The problem at this site is a greasy surface ringed with positive charge. The target is a transcriptional regulator from an unclassified Streptomyces, and the sequence shown may be only one domain of it. A binder has to cover exposed hydrophobic side chains while coming to terms with several arginines. Every structure and binding outcome described here was computed; none was measured.

Target: MPEHRPGRALATDEPGRIPALVSSCRLRLARLLAEMIPGARTLYVTLRGPAGAWPNPHGTAHDAAGRRIPLSRLQARTAARWTLRAFPEADWDQDHTFELRTGLLLRTPAPQAIASGGR

The starting binder was an antibody Fv, a VH paired with a VL, numbered sequentially along each chain.

Starting design: VH: QVQLQESGPGLVKPSETLSLTCAVSGYSISSGQSWGWIRQPPGKGLEWIGSILLSELTDYNPSLKSRVTISVDTSKNQFSLKLSSVTAADTAVYYCAGQNVFRGYFDNWGQGTLVTVSS VL: QSVLTQPPSVSAAPGQKVTISCSGSSSNLDPNSVSWYQQLPGTAPKKLIYDSTKRASGIPDRFSGSKSGTSATLGITGLQTGDEADYYCGTHDDSRGYVFGGGTKLEIK

The predicted pose of the binder on its target:
């Protein structure tokens, strides 16, 4: 099996990053999400979803150009819940971004606004 | 084409563990689809027990979660259900099925197997 | 008691039309698609409708589904004796995971 990220620089073990201890599951989840959400490059995951009280898992997908890809509430919640379970050691009081090409999870500040009323 | 078949003991004693296996043919279980267990007490409705994705990412009915384990054996192309500490209330026909979580459905249901919990 | 409410039974004559309702809430049906399952006597359930309105492969167009807000409906026209079965709606619930309705027995009289 070649490396998880051919041709990319090695990920560093920064604060807010999760070690690749279960990298095969995490990479496979990233690939599955990219297949199910065509064009998705990143999945922003928060427990502060717009349609409920905390903790309300919600995922927001963006393409390579940074444009939002619409998801249904089931899709947004399911993608978020799968990501939470794939990274149980992460501090989910903070938002994170799941990079779907690498399987890496990066800590991300909360966005200022959410378009279309929390979908 | 895709076929699922449940197997396991039809009689289980109270307080013991119910253990079932679902054999999948015509499709690789490691291909990223979710797999689930559903049960139906005689003469009653359907109840979702739980699902597993990528051989690792489980989602369980909260009413059963403390007693349920779902697992995958990729080498045998099978997934399994264990339900601990059974009582007569766990008597039911148990079905395995494929699940498309993003479209919100179960398909490719097995034929079902009756499990009776009795002394 | 399921969080998705269906009538326990409906009946109609051959050739007639019937609808089966599924009533839920903002925690399940409203934000999500619904699926419908048919369970013929003595058999496993099978997928009938998914994505609220789409028929599974091999399902004739006399079966239809719709959803509005917290309510979904399965419609069956041109009823045949082979349609006699139990019908279940299903969707995702925020706190319970996947949930099925209580089921509706269709009797052809």
């Amino acid at each position: 099996m070649p490396e998880h990220r051919p041709g990319r620089a090695l990920a560093t073990d920064e604060p807010g990053r999760i070690p690749a201890l279960v990298s095969s599951c995490r990479l496979r989840l990233a690939r599955l999400l990219a297949e199910m959400i065509p064009g998705a490059r990143t999945l922003y995951v928060t427990l502060r979803g717009p349609a409920g009280a905390w903790p309300n898992p919600h995922g927001t997908a963006h393409d390579a150009a940074g444009r939002r890809i619409p998801l249904s509430r089931l899709q947004a919640r399911t993608a978020a819940r799968w990501t939470l379970r794939a990274f149980p050691e992460a501090d989910w009081d903070q938002d994170h971004t799941f990079e779907l090409r690498t399987g890496l999870l990066l800590r991300t500040p909360a966005p200022q606004a959410i378009a279309s009323g929390g979908r | 084409q895709v076929q699922l078949q449940e197997s396991g003991p039809g009689l289980v004693k109270p307080s013991e563990t119910l253990s079932l296996t679902c054999a999948v043919s015509g499709y690789s279980i490691s291909s990223g689809q979710s797999w689930g267990w559903i049960r139906q007490p005689p003469g009653k409705g359907l109840e979702w027990i739980g699902s597993i994705l990528l051989s690792e990412l489980t989602d369980y009915n909260p009413s059963l979660k403390s007693r349920v384990t779902i697992s995958v054996d990729t080498s045998k192309n099978q997934f399994s259900l264990k339900l601990s500490s059974v009582t007569a209330a766990d008597t039911a026909v148990y079905y395995c099925a494929g699940q498309n979580v993003f479209r919100g459905y179960f398909d490719n249901w097995g034929q079902g197997t009756l499990v009776t919990v009795s002394s | 008691q399921s969080v998705l409410t269906q009538p326990p039974s409906v009946s109609a004559a051959p050739g007639q039309k019937v609808t089966i309702s599924c009533s839920g809430s903002s925690s399940n049906l409203d934000p999500n698609s619904v699926s419908w399952y048919q369970q013929l006597p003595g058999t496993a359930p099978k997928k009938l409708i998914y994505d609220s309105t789409k028929r599974a492969s091999g399902i004739p167009d006399r079966f239809s589904g719709s959803k509005s807000g917290t309510s979904a409906t399965l419609g069956i026209t041109g009823l045949q004796t082979g349609d006699e079965a139990d019908y279940y709606c299903g969707t995702h619930d925020d706190s319970r995971g996947y949930v099925f309705g209580g089921g509706t027995k269709l009797e052809i009289k």

On the target, M36, I37, L74 and W82 offered hydrophobic surface, while R73, R77, R81 and R85 supplied the charge. In the starting model, VH F102 packed among M36, I37, Q75, T78 and W82, and VH L53 and V101 also lay against W82. VH D59 formed salt bridges with R81 and R85, and VL D94 formed one with R73. This was the first baseline.

## Round 1: VL N32D

The change was N32D in CDR-L1 of VL, and it came out level with the baseline in the prediction. N32 had used its side chain to hydrogen-bond the backbone of target L74. D32, similar in size but negatively charged, made no steady contact, and neighboring VL P31 lost its packing on R73. In VH, L57 and D59 gained contact with W82, while V101 moved from W82 to L32 of the target. Those gains may have offset the losses. The baseline stayed as it was.

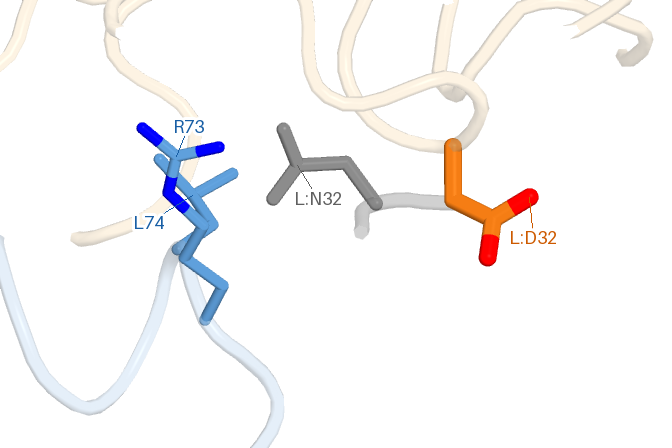
VL N32D beside target residues R73 and L74, with the old side chain in gray, the new one in orange and the target in blue. Each close-up shows one of several predicted models, with close polar atoms joined by dashes; a bond that most other predictions lack is treated as absent in the text.

## Round 2: VH F102Q

Next came F102Q, in CDR-H3 of VH. It fell far behind in the prediction, and the baseline was kept. F102 had been packing on M36, I37, Q75, T78 and W82. With Q102, the model could not settle on a trustworthy placement, so there were no new contacts to read. A likely reason is that glutamine's polar side chain is a poor substitute for an aromatic ring on such a hydrophobic patch.

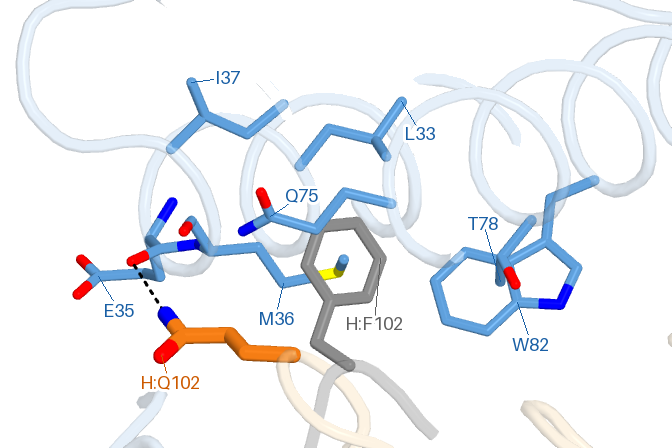
VH F102Q with target residues L33, E35, M36, I37, Q75, T78 and W82.

## Round 3: VH L54Y with D59Y

Two changes in CDR-H2 of VH were made together, L54Y and D59Y. The pair landed far behind the baseline in the prediction and was not carried forward. L54 had packed on R28 and L29 and hydrogen-bonded to R28 through its own backbone; D59 had held salt bridges with R81 and R85. Neither tyrosine was placed with confidence. Tyrosine has no negative charge to offer the arginines, which may have hurt, but the round could not divide the blame between the two positions.

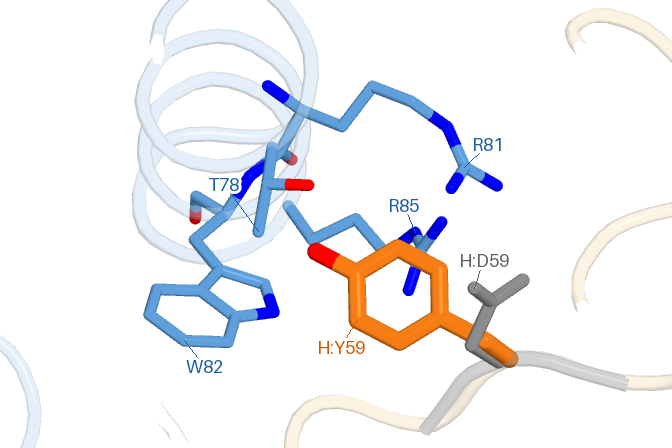
VH D59Y, laid onto the earlier design's pose, with target residues T78, R81, W82 and R85.

## Round 4: VH G32D

G32D put an acid into CDR-H1 of VH. In the prediction it finished about even with the baseline, which stayed in place. G32 had made only marginal contact with the target's L32. D32 packed on that leucine, but it also sat close to the target's E35, and VH L57 picked up contact with W82. Perhaps the extra packing was cancelled by the two negative charges lying near each other.

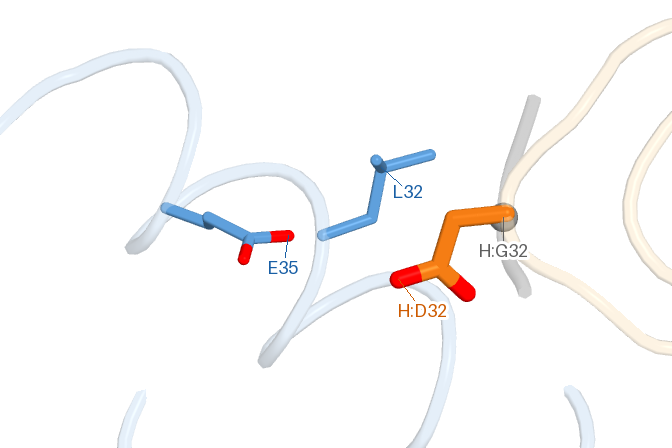
VH G32D with target residues L32 and E35.

## Round 5: VH L54V with L57E

This round returned to CDR-H2 with L54V and L57E together, and the pair came out behind in the prediction. The baseline did not move. V54 lost the contacts L54 had made with R28 and L29. E57 formed a salt bridge with R81 but gave up L57's packing on C25, L29, R85 and A86. On the VL side, D94 gained packing on R73. The new charge pairing may not have repaid the lost hydrophobic contact, though the two changes were not tested apart.

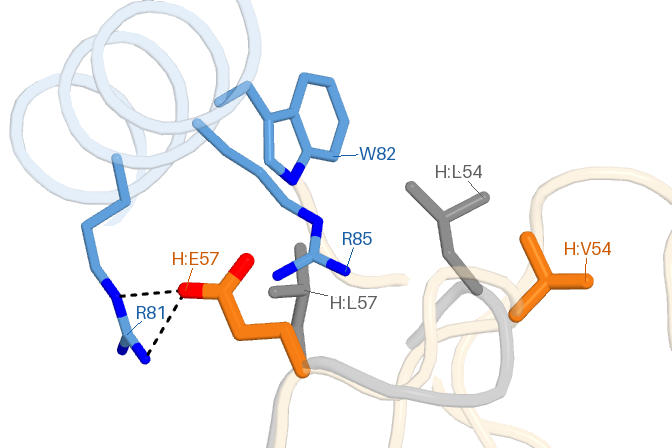
VH L54V and L57E in the new pose, the old binder laid over it, with target residues R81, W82 and R85.

## Round 6: VH L53F with E56L

Two more CDR-H2 changes, L53F and E56L, came as a pair, and they moved ahead of the baseline in the prediction. Both were carried forward. L53 had packed on L32 and W82; F53 kept only W82. E56 had packed on C25, while L56 made just fleeting contact with M1 and R85. VL D94 gained packing on R73. An aromatic ring against the target's tryptophan is a plausible source of the gain, but the share owed to each change is unknown.

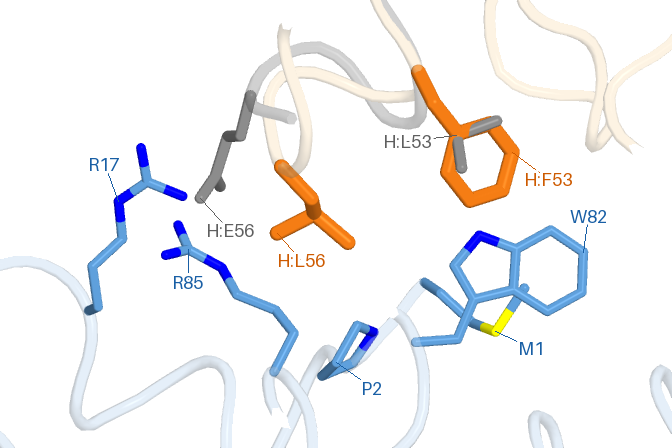
VH L53F and E56L in the new pose, the old binder laid over it, with target residues M1, P2, R17, W82 and R85.

## Round 7: VL S27R with N32H

Against the new baseline, CDR-L1 of VL took S27R and N32H together. The prediction put the pair far behind, so neither was kept. S27 had only grazed R73, and R27 found no steady contact. N32's side chain had hydrogen-bonded the backbone of R73 and L74; H32 packed on both residues instead. The pose shifted, and VH V101 and F102 lost W82. Losing the N32 bond cannot be the whole story, since N32D had lost its bond and stayed level. Adding a positive charge near R73 may have contributed.

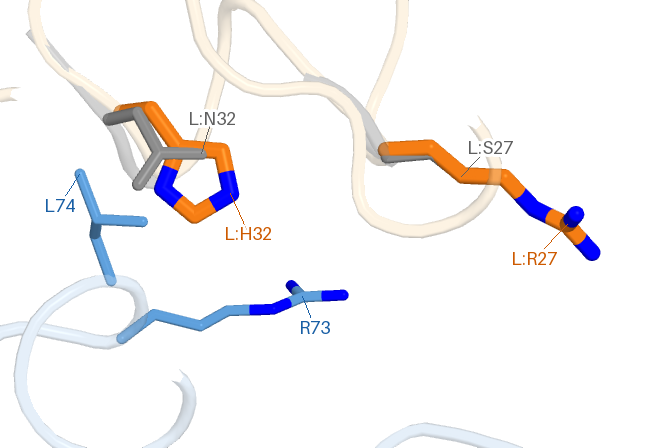
VL S27R and N32H in the new pose, the old binder laid over it, with target residues R73 and L74.

## Round 8: VH V101P

V101P changed CDR-H3 of VH, next to F102. It came out ahead in the prediction and became the baseline. V101 had packed on M36 and W82. P101 kept W82, lost M36, and gained a hydrogen bond from its backbone to T78. The pose shifted as well, and F102 let go of A79 and W82. With contacts both won and lost, the model does not clearly explain the gain.

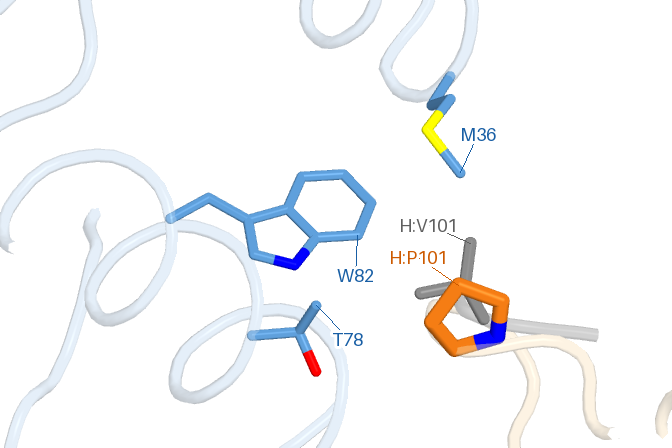
VH V101P with target residues M36, T78 and W82.

## Round 9: VH D59E

D59E kept the negative charge in CDR-H2 of VH but lengthened the side chain. It dropped far behind in the prediction, leaving the baseline unchanged. In this baseline D59 bridged R77 and R81; E59 held only R77. The pose moved, and P101 lost its backbone hydrogen bond to T78, even as F102 regained W82 and L54 reached L32 of the target. Since the charge was the same, the extra length is the likely culprit.

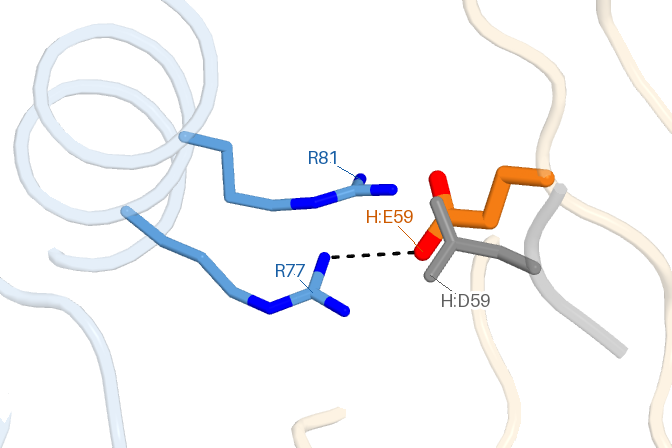
VH D59E with target residues R77 and R81.

## Round 10: VH L57D

L57D placed an acid two positions before D59 in VH. The prediction had it on a par with the baseline, and it was not adopted. L57 had packed on R81 and R85. D57 packed on R81 and W82 and formed a salt bridge with R81, while the pose shifted and L56 gained W82 and A86. The new charge pairing may have made up for the lost packing on R85.

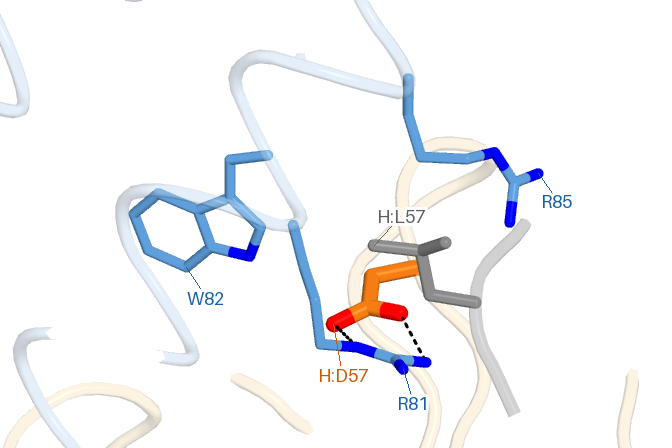
VH L57D with target residues R81, W82 and R85.

## Round 11: VH L54F

In CDR-H2 of VH, L54F was tested alone, and it came out behind in the prediction. The baseline held. L54 no longer had steady contact in this pose, whereas F54 packed on the target's L32. F102 also gained A79 and W82, and VL S26 gained a backbone hydrogen bond to R73. On paper these are improvements, so the contacts do not explain the result.

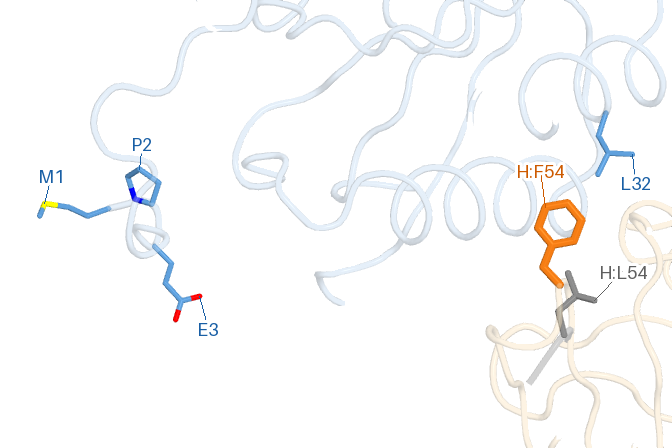
VH L54F with target residues M1, P2, E3 and L32.

## Round 12: VL H92P

H92P changed CDR-L3 of VL. It ended far behind in the prediction and was set aside. H92 had packed on L74; P92 made no steady contact, and the binder settled into a different pose. Proline is smaller and lacks histidine's aromatic ring, which may have left L74 poorly covered.

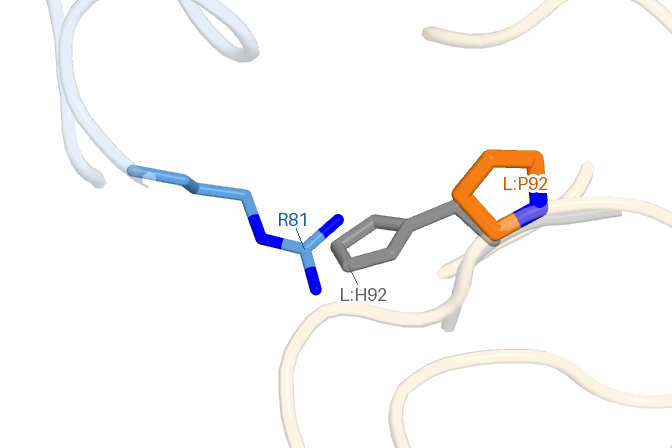
VL H92P in the new pose, the old binder laid over it, with target residue R81.

## Round 13: VH F102W

F102W exchanged one aromatic residue for a larger one in CDR-H3 of VH. It moved ahead in the prediction and became the baseline. F102 had packed on M36, I37, Q75 and T78. W102 kept all of these and added L71 and A79, with some shift in the pose. The larger ring system probably covered more of the hydrophobic surface.

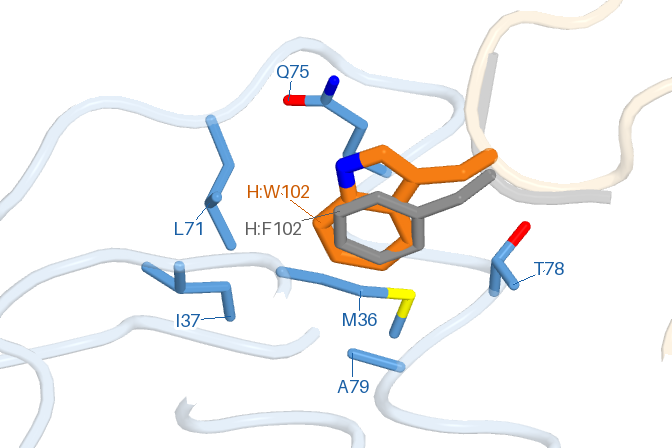
VH F102W with target residues M36, I37, L71, Q75, T78 and A79.

## Round 14: VH P101I

With W102 in place, P101I revisited the neighboring position. It drew level with the baseline in the prediction, and P101 stayed. I101 lost the backbone hydrogen bond to T78 but packed on T78 as well as W82. L57 gained R81, while W102 lost L71. Isoleucine's hydrophobic packing may have compensated for the missing bond.

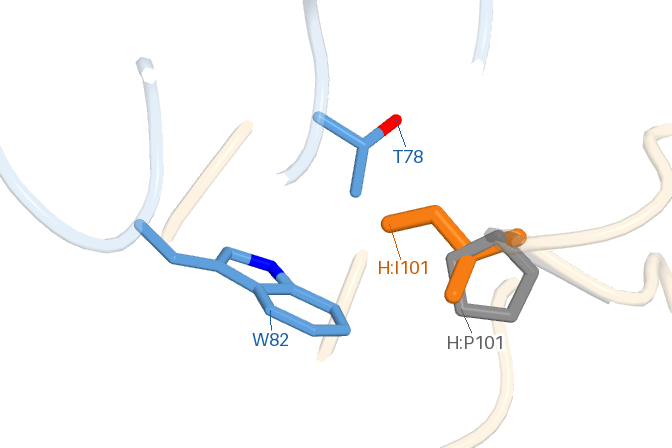
VH P101I with target residues T78 and W82.

## Round 15: VH F53K with VL N32H

This round paired F53K in VH with N32H in VL, and it came out far behind in the prediction. The baseline was kept. F53 had packed on W82, and N32's side chain had hydrogen-bonded the backbone of R73 and L74. Neither replacement was confidently placed. Lysine swaps an aromatic ring for a positive charge at an arginine-rich site, a probable handicap, but the contribution of H32 cannot be separated.

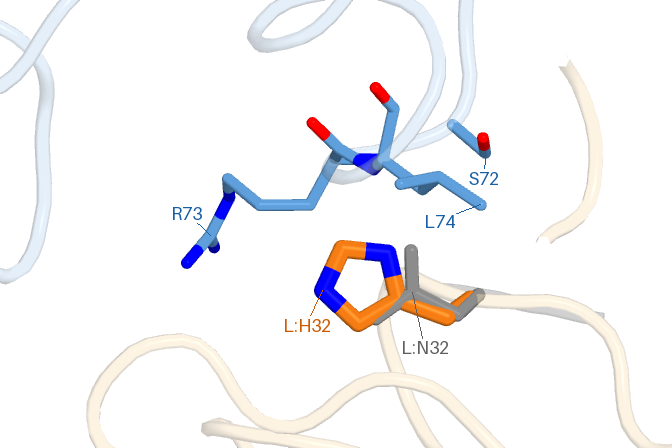
VL N32H, laid onto the earlier design's pose, with target residues S72, R73 and L74.

## What this target wants

The overall best was the design from round 13, carrying L53F, E56L, V101P and F102W in VH. It came out far ahead of the starting design in the prediction.

Final design: VH: QVQLQESGPGLVKPSETLSLTCAVSGYSISSGQSWGWIRQPPGKGLEWIGSIFLSLLTDYNPSLKSRVTISVDTSKNQFSLKLSSVTAADTAVYYCAGQNPWRGYFDNWGQGTLVTVSS VL: QSVLTQPPSVSAAPGQKVTISCSGSSSNLDPNSVSWYQQLPGTAPKKLIYDSTKRASGIPDRFSGSKSGTSATLGITGLQTGDEADYYCGTHDDSRGYVFGGGTKLEIK

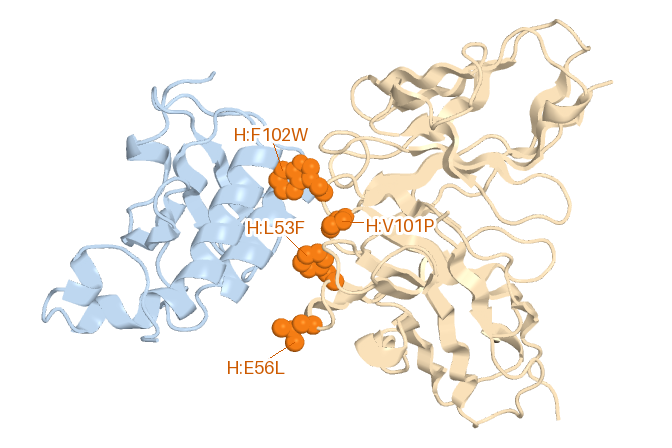
The whole final complex, with the target in pale blue, the binder in pale orange and the side chains that differ from the start as orange spheres.

The predictions favored a large aromatic residue at VH 102, where tryptophan surpassed phenylalanine and glutamine failed badly. It covers the patch formed by M36, I37, L71, Q75, T78 and A79. At VH 101, beside W82 and T78, proline was favored over valine, and isoleucine did as well as proline.

VH 59 called for aspartate, which bridged R77 and R81 in the final model. Glutamate alone was much worse, and tyrosine was part of a pair that failed. VH 53 appeared to suit phenylalanine against W82, though it arrived together with L56, and lysine there was tested only alongside another change.

Leucine remained the best choice seen at VH 54: phenylalanine fell behind alone, and valine and tyrosine did so in pairs. VH 57 was more forgiving, with aspartate matching leucine.

In VL, the predictions favored keeping H92 against L74. N32 is a sensible choice for its hydrogen bonds to the backbone of R73 and L74, although aspartate was tolerated in the starting design; histidine appeared only in pairs that fell far behind. D94, never varied, formed a salt bridge with R73.

What to avoid, on these predictions, is a polar side chain at VH 102, a longer acid at VH 59 and proline at VL 92. Added positive charge near the arginines also looks risky, though it was never tested on its own.